# Side-chain swaps in a minibinder against a DUF1934 protein

A tyrosine on a loop is the landmark of this site on a DUF1934 domain-containing protein from Halobacteroidaceae. The site also takes in a second loop and strands bearing both hydrophobic and polar side chains.

Target sequence: MTKEVSIKITGKQKNGTEETEINNHTKGKFYNKQGTYYLRYQEEAKGLKGVNTTLKIEDNQVTLIRQGKVRTIQEFMPQTKTKFDYKTPYGRLELEIEVEILNVNIGSRAGEINLKYQLYDKQGLIGTNWLNIVYKEE

Starting minibinder, 66 residues: NEKFKILLKEFLEALEKGDKKKIEESQYKVLIYMLANYYEIEDDPEIDKLMEQVEEEIEKMKKKNQ

Backbone model:
């Protein structure tokens, strides 16, 4: 059953001494499919304009899927380094994720996902990302 | 936004000249910038035009290699 939800997204990126932050409120859909939860919304950050994001939420893993001009499938697993492709019309990068924090609290009417992770490429650390997502049934 | 414009212009110039090494170097810089700064990329008609021109040149290269 698909529910309409309000979603608060806080994102932070730190690359060396530079740090950026976004706070965004949007609407999306929350649904359960065979015991797996999904949260879907449209990205409003200008660098992700026209991109849809789906969070696939399991007990000990979150998968972030971006579709549109930016295409990614990012698996966040504790104590596990994972690889993904960052695909754009301008080229692609192969990247690696190292998760520092993954907290998931999913309820029927509201929930929260809290992620902190590092991204690496072949040349080393790119930066640290924080993603906090709170949803609430409308 | 001024740094992103510089990177895009360098990438576009490399693509137009067909300089394989400069294409790889400039492409990497553009991609890393986009990945690390997507929260800060603003609506800017010059950026939009540069990105469209880069896409066109990449498409030309794909057709040439077919």
């Amino acid at each position: 059953m698909t529910k309409e939800v309000s979603i608060k997204i806080t994102g932070k990126q730190k690359n060396g001494t530079e740090e950026t932050e976004i706070n965004n409120h949007t609407k999306g859909k929350f649904y359960n499919k065979q015991g797996t939860y999904y949260l879907r919304y449209q990205e409003e950050a200008k660098g992700l304009k026209g991109v849809n994001t789906t969070l696939k939420i399991e007990d000990n893993q979150v998968t972030l899927i971006r579709q549109g001009k930016v295409r990614t499938i990012q698996e966040f697993m504790p104590q596990t380094k994972t690889k993904f492709d960052y695909k754009t019309p301008y080229g692609r990068l192969e990247l690696e994720i190292e998760v520092e924090i993954l907290n998931v609290n999913i309820g029927s009417r509201a929930g929260e996902i809290n992620l902190k992770y590092q991204l690496y490429d072949k040349q080393g650390l790119i930066g640290t990302n924080w993603l906090n997502i709170v949803y609430k049934e409308e | 936004n001024e740094k992103f414009k510089i990177l895009l212009k360098e990438f576009l110039e490399a693509l137009e000249k067909g300089d394989k090494k400069k294409i790889e170097e400039s492409q990497y810089k553009v991609l890393i910038y986009m990945l690390a700064n997507y929260y800060e990329i603003e609506d800017d008609p010059e950026i939009d035009k540069l990105m469209e021109q880069v896409e066109e040149e990449i498409e030309k290269m794909k057709k040439k290699n077919q």

All structures and outcomes here are computed, so statements about binding describe a predicted interface that no experiment has tested.

At the start, the binder's second helix lies across target Tyr86, Leu93, Leu95 and Ile126, while its second and third helices both meet the loop tyrosine, Tyr90. Each step applies one or two swaps to the incumbent, the best design so far, and is judged against it.

## Step 1: E55L

E55L, in helix 3, is predicted to be beneficial. Binder Glu55 forms a salt bridge with target Lys69 and a hydrogen bond to Tyr90. Leucine gives up both but still rests against Pro89 and Tyr90, whose rings plausibly suit a nonpolar neighbour. Elsewhere, binder Lys3 gains a salt bridge to target Glu18. The swap is kept.

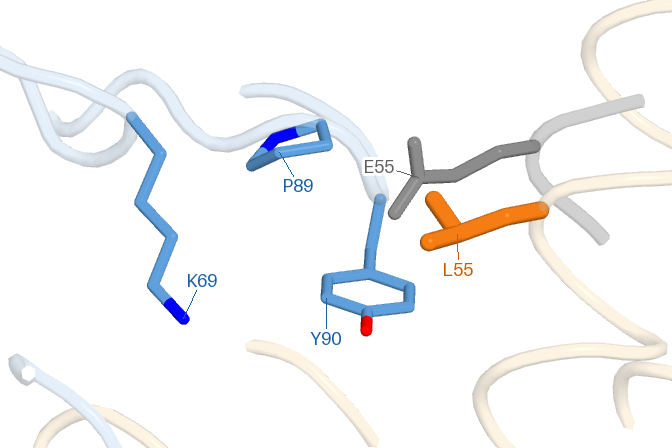
E55L beside target Lys69, Pro89 and Tyr90, with the old side chain gray, the new one orange and target residues blue. Each close-up shows one of several predicted models, with close polar atoms joined by dashes; the discussion ignores those that don't recur across predictions.

## Step 2: I58D

With I58D, predicted binding is reduced. Ile58, in binder helix 3, leans on target Tyr90, whereas aspartate makes no lasting contact. A short, charged side chain probably covers the ring poorly. The incumbent keeps isoleucine.

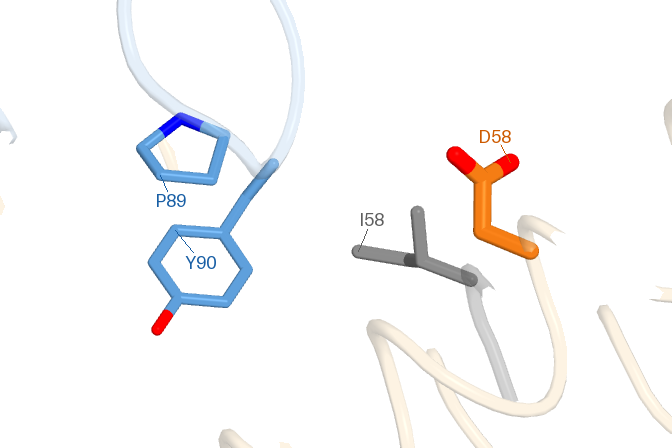
I58D with target Pro89 and Tyr90.

## Step 3: Q27F and D43I

Together, Q27F and D43I are predicted to be strongly deleterious. In helix 2, binder Gln27 hydrogen-bonds to the backbone of target Tyr90; phenylalanine touches Tyr90, Gly91 and Leu93 but cannot supply that bond. In the binder's loop, Ile43 loses the salt bridge that aspartate makes with target Lys46. Either change could be responsible, and neither is kept.

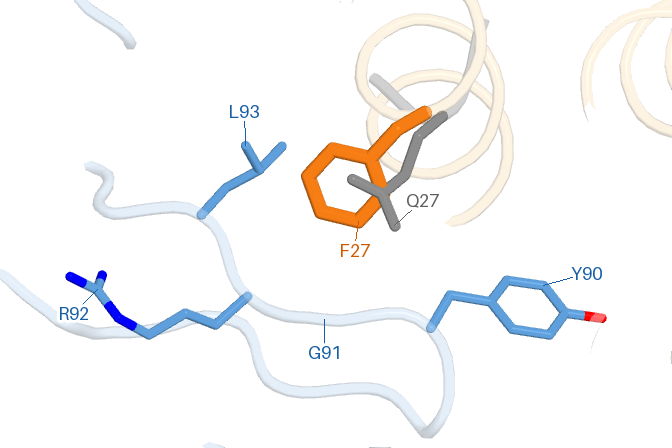
Q27F with target Tyr90, Gly91, Arg92 and Leu93.

## Step 4: L35Y and A36L

With L35Y and A36L in helix 2, the modelled interface improves. The incumbent's Leu35 contacts target Tyr86. Tyrosine also reaches Phe84, Leu95 and Leu119 and hydrogen-bonds to Gln74, so it appears suited to a hydrophobic pocket with a polar edge. Binder Ala36 only grazes target Gln13 and Asn15, while Leu36 makes a backbone hydrogen bond with Gln13. The swaps share the credit and both carry forward.

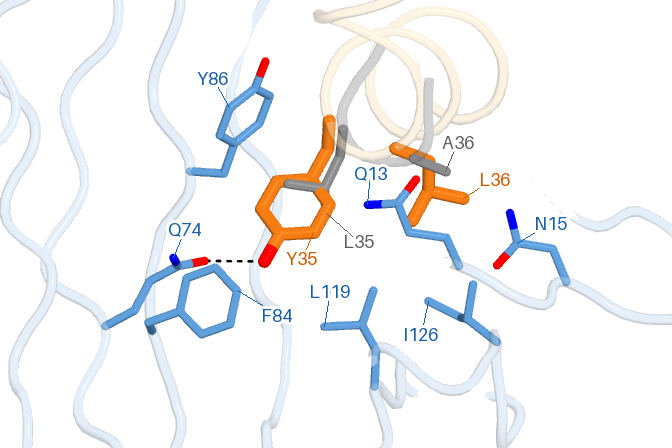
L35Y and A36L among target Gln13, Asn15, Gln74, Phe84, Tyr86 and Leu119.

## Step 5: M34G and Y35T

M34G with Y35T is predicted to be very harmful. Binder Gly34 loses methionine's contact with target Tyr90, and Thr35 retains only Tyr86 from the pocket. An emptied pocket and glycine's tendency to loosen a helix could both contribute. The incumbent stands.

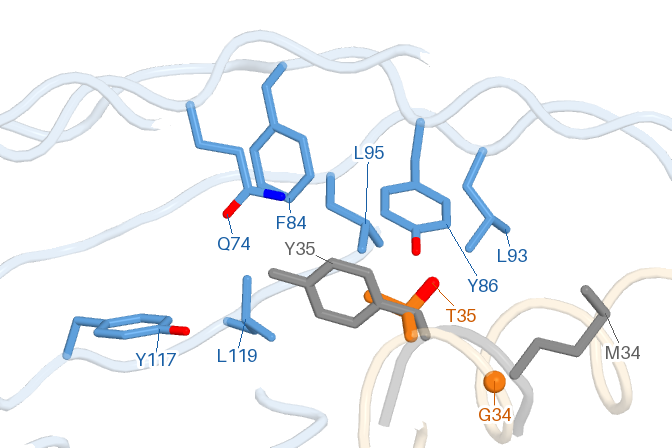
Y35T and M34G with target Gln74, Phe84, Tyr86, Leu95 and Leu119.

## Step 6: I23V and I32K

After I23V and I32K, predicted binding is essentially unchanged. Binder position 23 has no stable target contact with either side chain. Further along helix 2, Ile32 touches target Leu93, Leu95 and Ile126, and lysine keeps only Ile126, suggesting that full coverage here is dispensable. Neither swap is adopted.

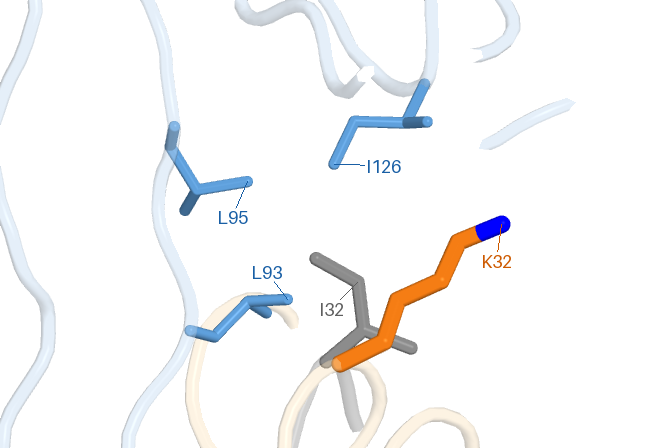
I32K with target Leu93, Leu95 and Ile126.

## Step 7: K22A

K22A is predicted to be neutral. Neither lysine nor alanine engages the target from this part of binder helix 2, which likely explains the indifference. Lys22 stays.

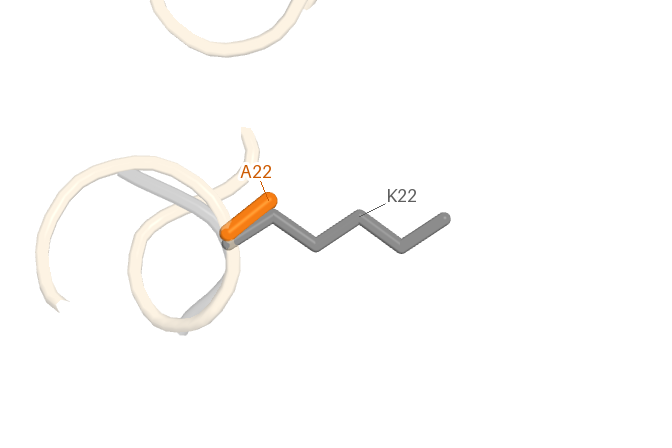
K22A, with no target residue near enough to draw.

## Step 8: K3E

The charge reversal K3E, in helix 1, is predicted to be harmless. Binder Lys3 pairs with target Glu18, and glutamate replaces that attraction with neighbouring negative charges. The salt bridge therefore seems to contribute little, perhaps because water screens it. The incumbent retains Lys3.

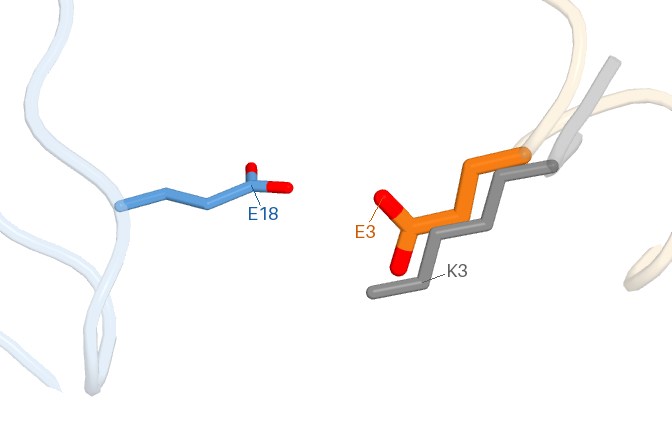
K3E beside target Glu18.

## Step 9: Y38A and M61Y

Y38A and M61Y together are predicted to be helpful. In helix 2, binder Ala38 still touches target Leu48 but gives up tyrosine's hydrogen bond to Arg66. Binder Tyr39 now meets and hydrogen-bonds to target Glu43, and binder Tyr35 gains a backbone hydrogen bond with target Tyr86.

Position 61, in binder helix 3, has no persistent target contact before or after. Removing the ring at 38 may let its neighbours settle, but an indirect effect of Tyr61 is also possible. Both swaps enter the incumbent.

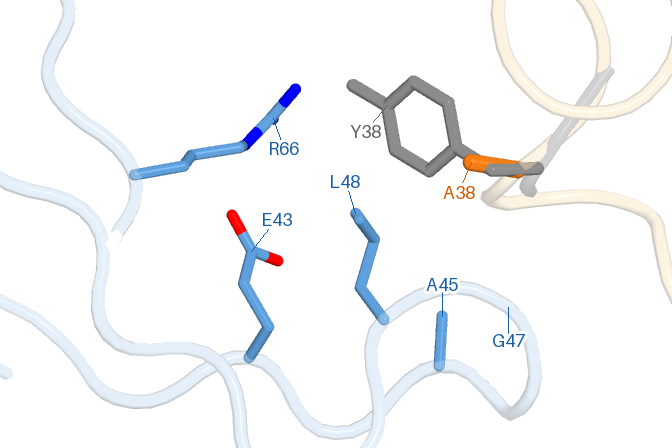
Y38A with target Glu43, Ala45, Gly47, Leu48 and Arg66.

## Step 10: I41S and D43V

The loop swaps I41S and D43V leave predicted binding about the same. Binder Ile41 lies against target Lys46 and Asp43 forms a salt bridge with it; serine loses contact and valine only brushes it. This tolerance hints that Q27F is the costlier swap in step 3, although the background and the replacement at 43 differ. The pair is set aside.

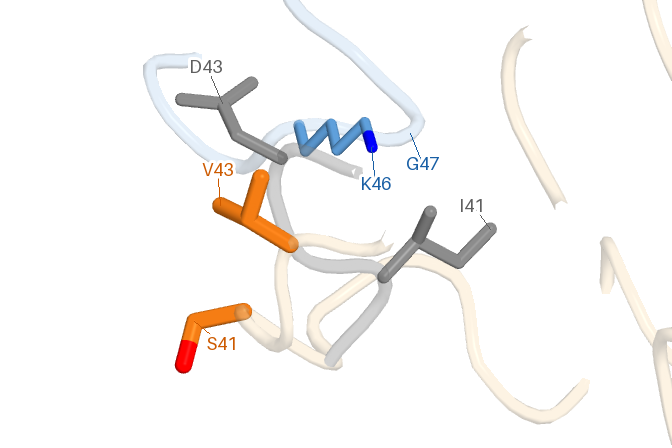
D43V and I41S near target Lys46 and Gly47.

## Step 11: L36I and V54L

L36I with V54L is predicted to be neutral. Binder Ile36 touches target Gln13 but lacks leucine's backbone hydrogen bond and its contact with Asn15. In helix 3, Leu54 meets target Tyr90 as valine does. These conservative swaps apparently preserve enough of the fit, and the incumbent is unchanged.

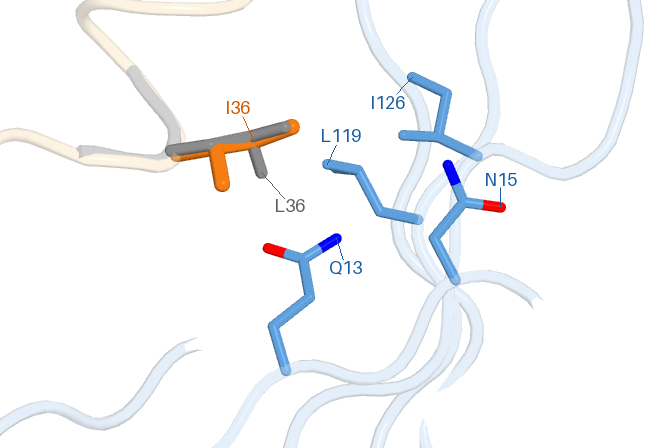
L36I with target Gln13, Asn15, Leu119 and Ile126.

## Step 12: L31P and I32Y

Under L31P and I32Y, the modelled interface deteriorates. Binder Leu31 spans target Thr88 and Tyr90 through Leu93. Proline loses Thr88 and Arg92, while binder Tyr32 loses target Leu95. New contacts appear elsewhere, but the backbone hydrogen bonds involving binder Gln27 and Tyr35 disappear. Proline distorting helix 2 is a plausible cause, though it is not tested alone. Both swaps are dropped.

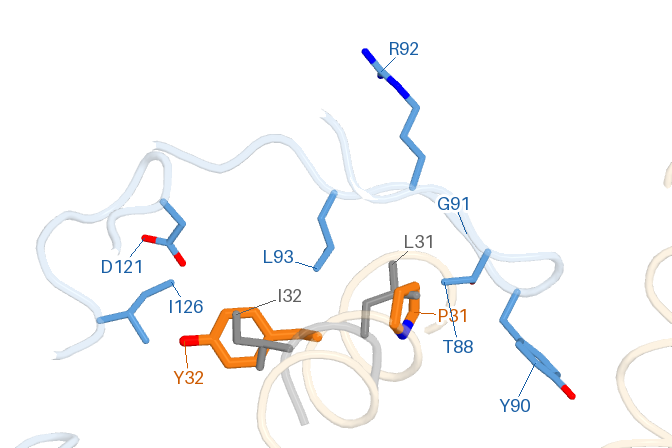
L31P and I32Y with target Thr88, Tyr90, Arg92, Leu93 and Ile126.

## Step 13: M34F

M34F is predicted to be deleterious. Binder Met34 contacts target Tyr90, whereas phenylalanine meets Gly47, Val70, Tyr86 and Thr88 instead. Binder Tyr35 also loses its backbone bond with target Tyr86. The broader contact seems not to repay leaving Tyr90 and disturbing a neighbour, so methionine stays.

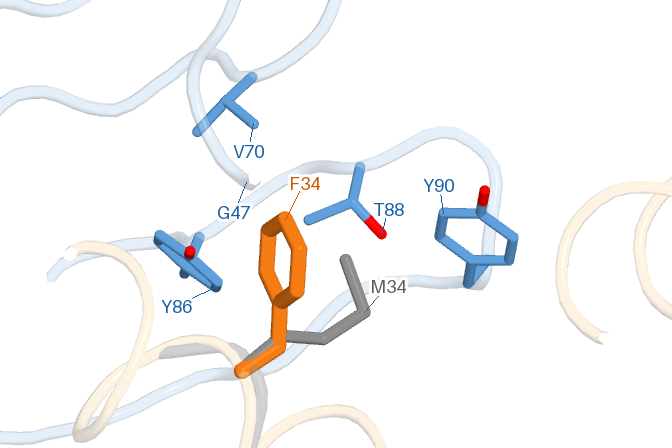
M34F among target Gly47, Val70, Tyr86, Thr88 and Tyr90.

## Step 14: K62E

With K62E, predicted binding is effectively unchanged. This position in binder helix 3 has no regular partner on the target with either charge, consistent with the lack of effect. The swap is not retained.

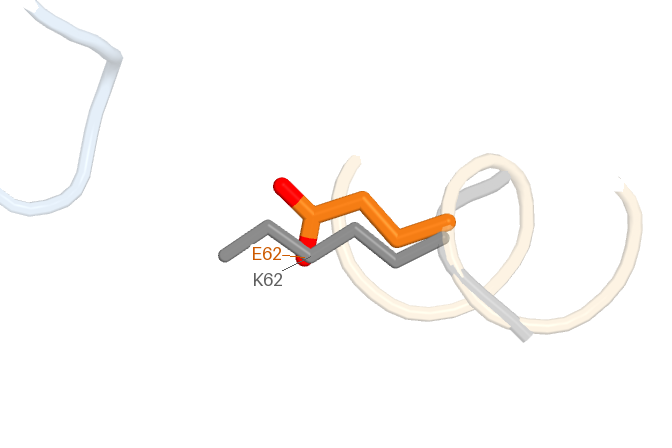
K62E, with no target residue within drawing range.

## Step 15: L31M and Y39R

Combining L31M and Y39R reduces predicted binding. Binder Met31 keeps leucine's contacts and adds target Tyr86. Binder Tyr39 touches target Ile22, Asn24, Glu43, Ala45 and Leu48 and hydrogen-bonds to Glu43 and Arg66. Arginine forms a salt bridge with Glu43, but sheds much of that packing and brings positive charge close to Arg66. That trade may explain the decline, though L31M cannot be excluded. Neither carries forward.

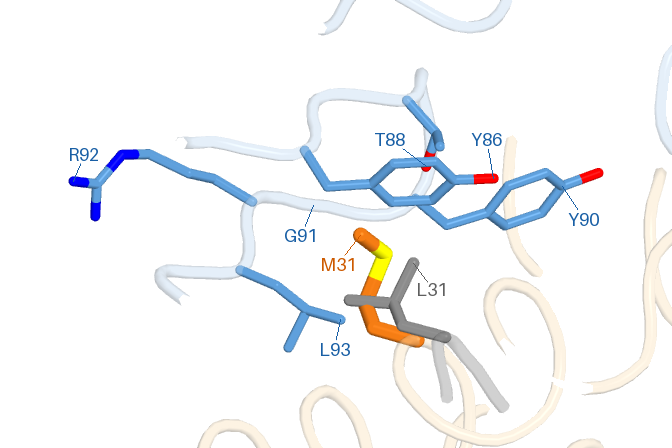
L31M with target Tyr86, Thr88 and Tyr90 through Leu93.

## Step 16: M51W

M51W, in helix 3, makes the modelled interface deteriorate sharply. Both side chains touch target Tyr90, so the contacts do not explain the result. The rigid, bulky indole may fit poorly where methionine can flex. The incumbent keeps Met51.

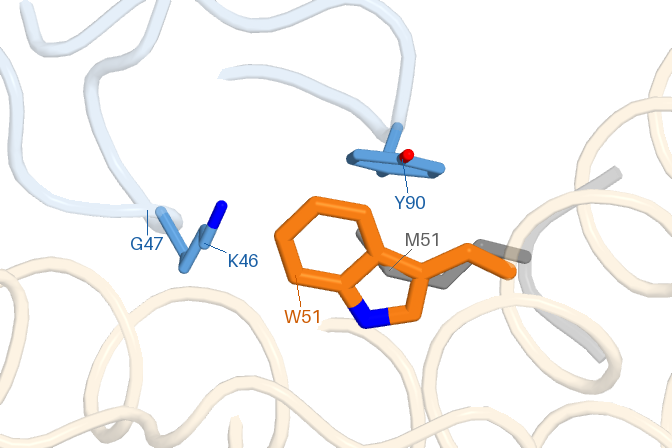
M51W with target Lys46, Gly47 and Tyr90.

## Step 17: I47K and D48S

I47K and D48S, in helix 3, are predicted to be severely harmful. Binder Asp48 forms a salt bridge with target Lys46, which serine scarcely reaches, and binder Tyr35 loses its backbone bond with target Tyr86. Binder position 47 holds no target contact in either form, but lysine there might disrupt the binder's own packing. The causes cannot be separated, and the pair is discarded.

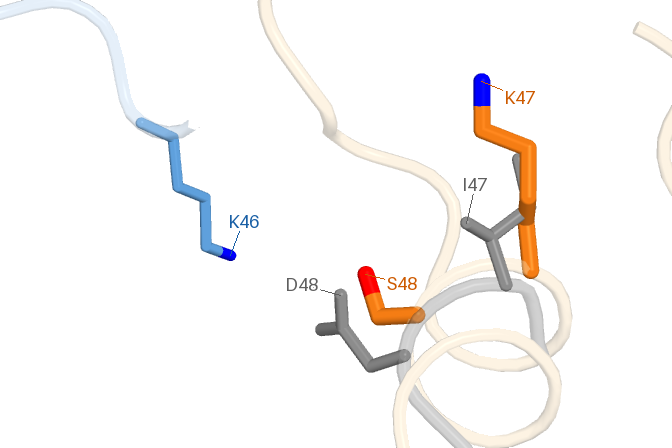
D48S and I47K near target Lys46, with the old binder superimposed on the new pose.

## Step 18: I41L

I41L is predicted to be harmless. From the binder's loop, leucine rests against target Lys46 as isoleucine does, unsurprisingly for side chains so similar in size and polarity. Ile41 remains.

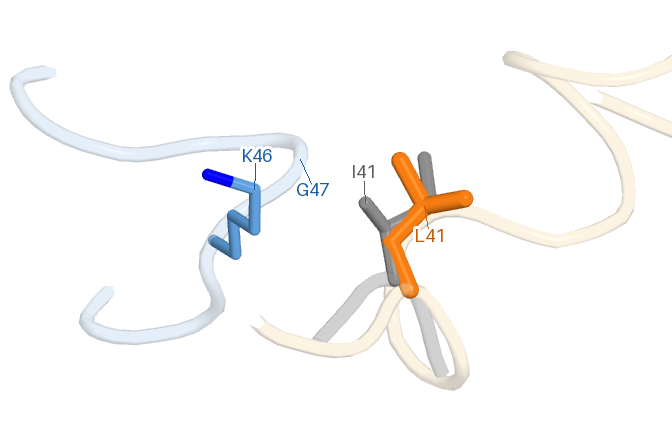
I41L beside target Lys46 and Gly47.

## Step 19: I32T and E40D

With I32T and E40D, the modelled interface holds steady. Binder Thr32 loses target Leu95 and only skims Leu93 and Ile126, again suggesting a tolerant position. Binder Asp40 preserves glutamate's contact with target Thr20. The incumbent stands.

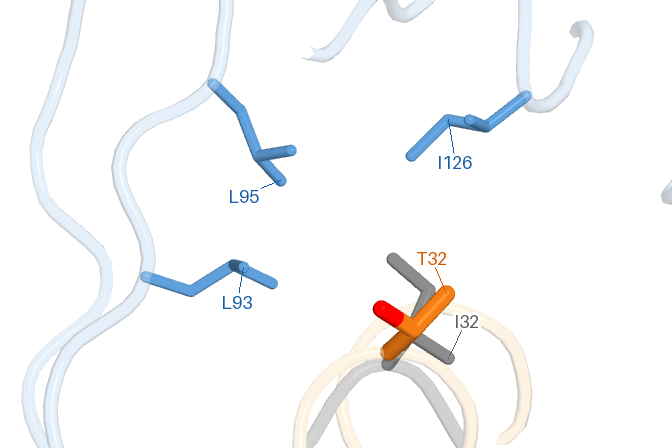
I32T with target Leu93, Leu95 and Ile126.

## The resulting design

The best design carries E55L, L35Y, A36L, Y38A and M61Y. Its predicted binding is greatly improved over the start, and its interface is modelled with confidence.

Final sequence: NEKFKILLKEFLEALEKGDKKKIEESQYKVLIYMYLNAYEIEDDPEIDKLMEQVLEEIEKYKKKNQ

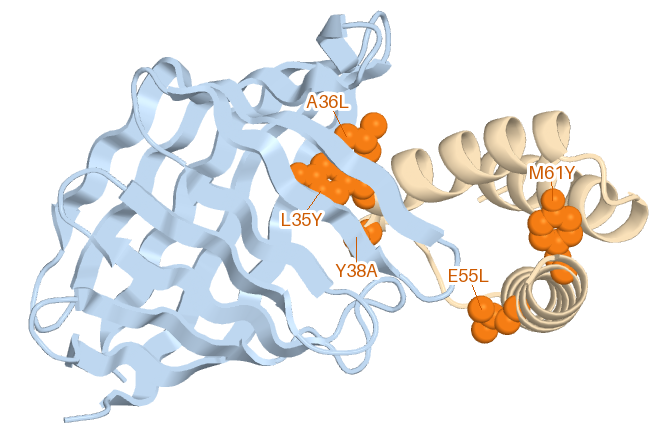
The final complex, with the target pale blue, the binder pale orange and side chains that differ from the start as orange spheres.

## What this target wants

The predictions favor nonpolar side chains of moderate size around target Tyr90, supplied by binder Leu31, Met34, Met51, Val54, Leu55 and Ile58, with Gln27 bonding to the target loop's backbone. Leucine at 55 is preferred even to a salt-bridging glutamate.

They also favor tyrosines that combine packing with hydrogen bonds: binder Tyr35 in the pocket of target Gln74, Phe84, Tyr86, Leu95 and Leu119, and binder Tyr39 beside target Glu43 and Arg66. Leucine or isoleucine at binder position 36 and alanine at 38 suit this arrangement, although the evidence for all these positions comes from paired swaps.

Binder positions 3, 22, 23, 32, 40, 41, 43 and 62 each accept at least one swap with little predicted effect. The clearest things to avoid are aspartate at 58, phenylalanine at 34 and especially tryptophan at 51. With less certainty about individual causes, the predictions also disfavor proline or glycine in the contact stretch of helix 2, phenylalanine at 27, a small residue at 35, arginine at 39, and replacing Ile47 and Asp48 with lysine and serine.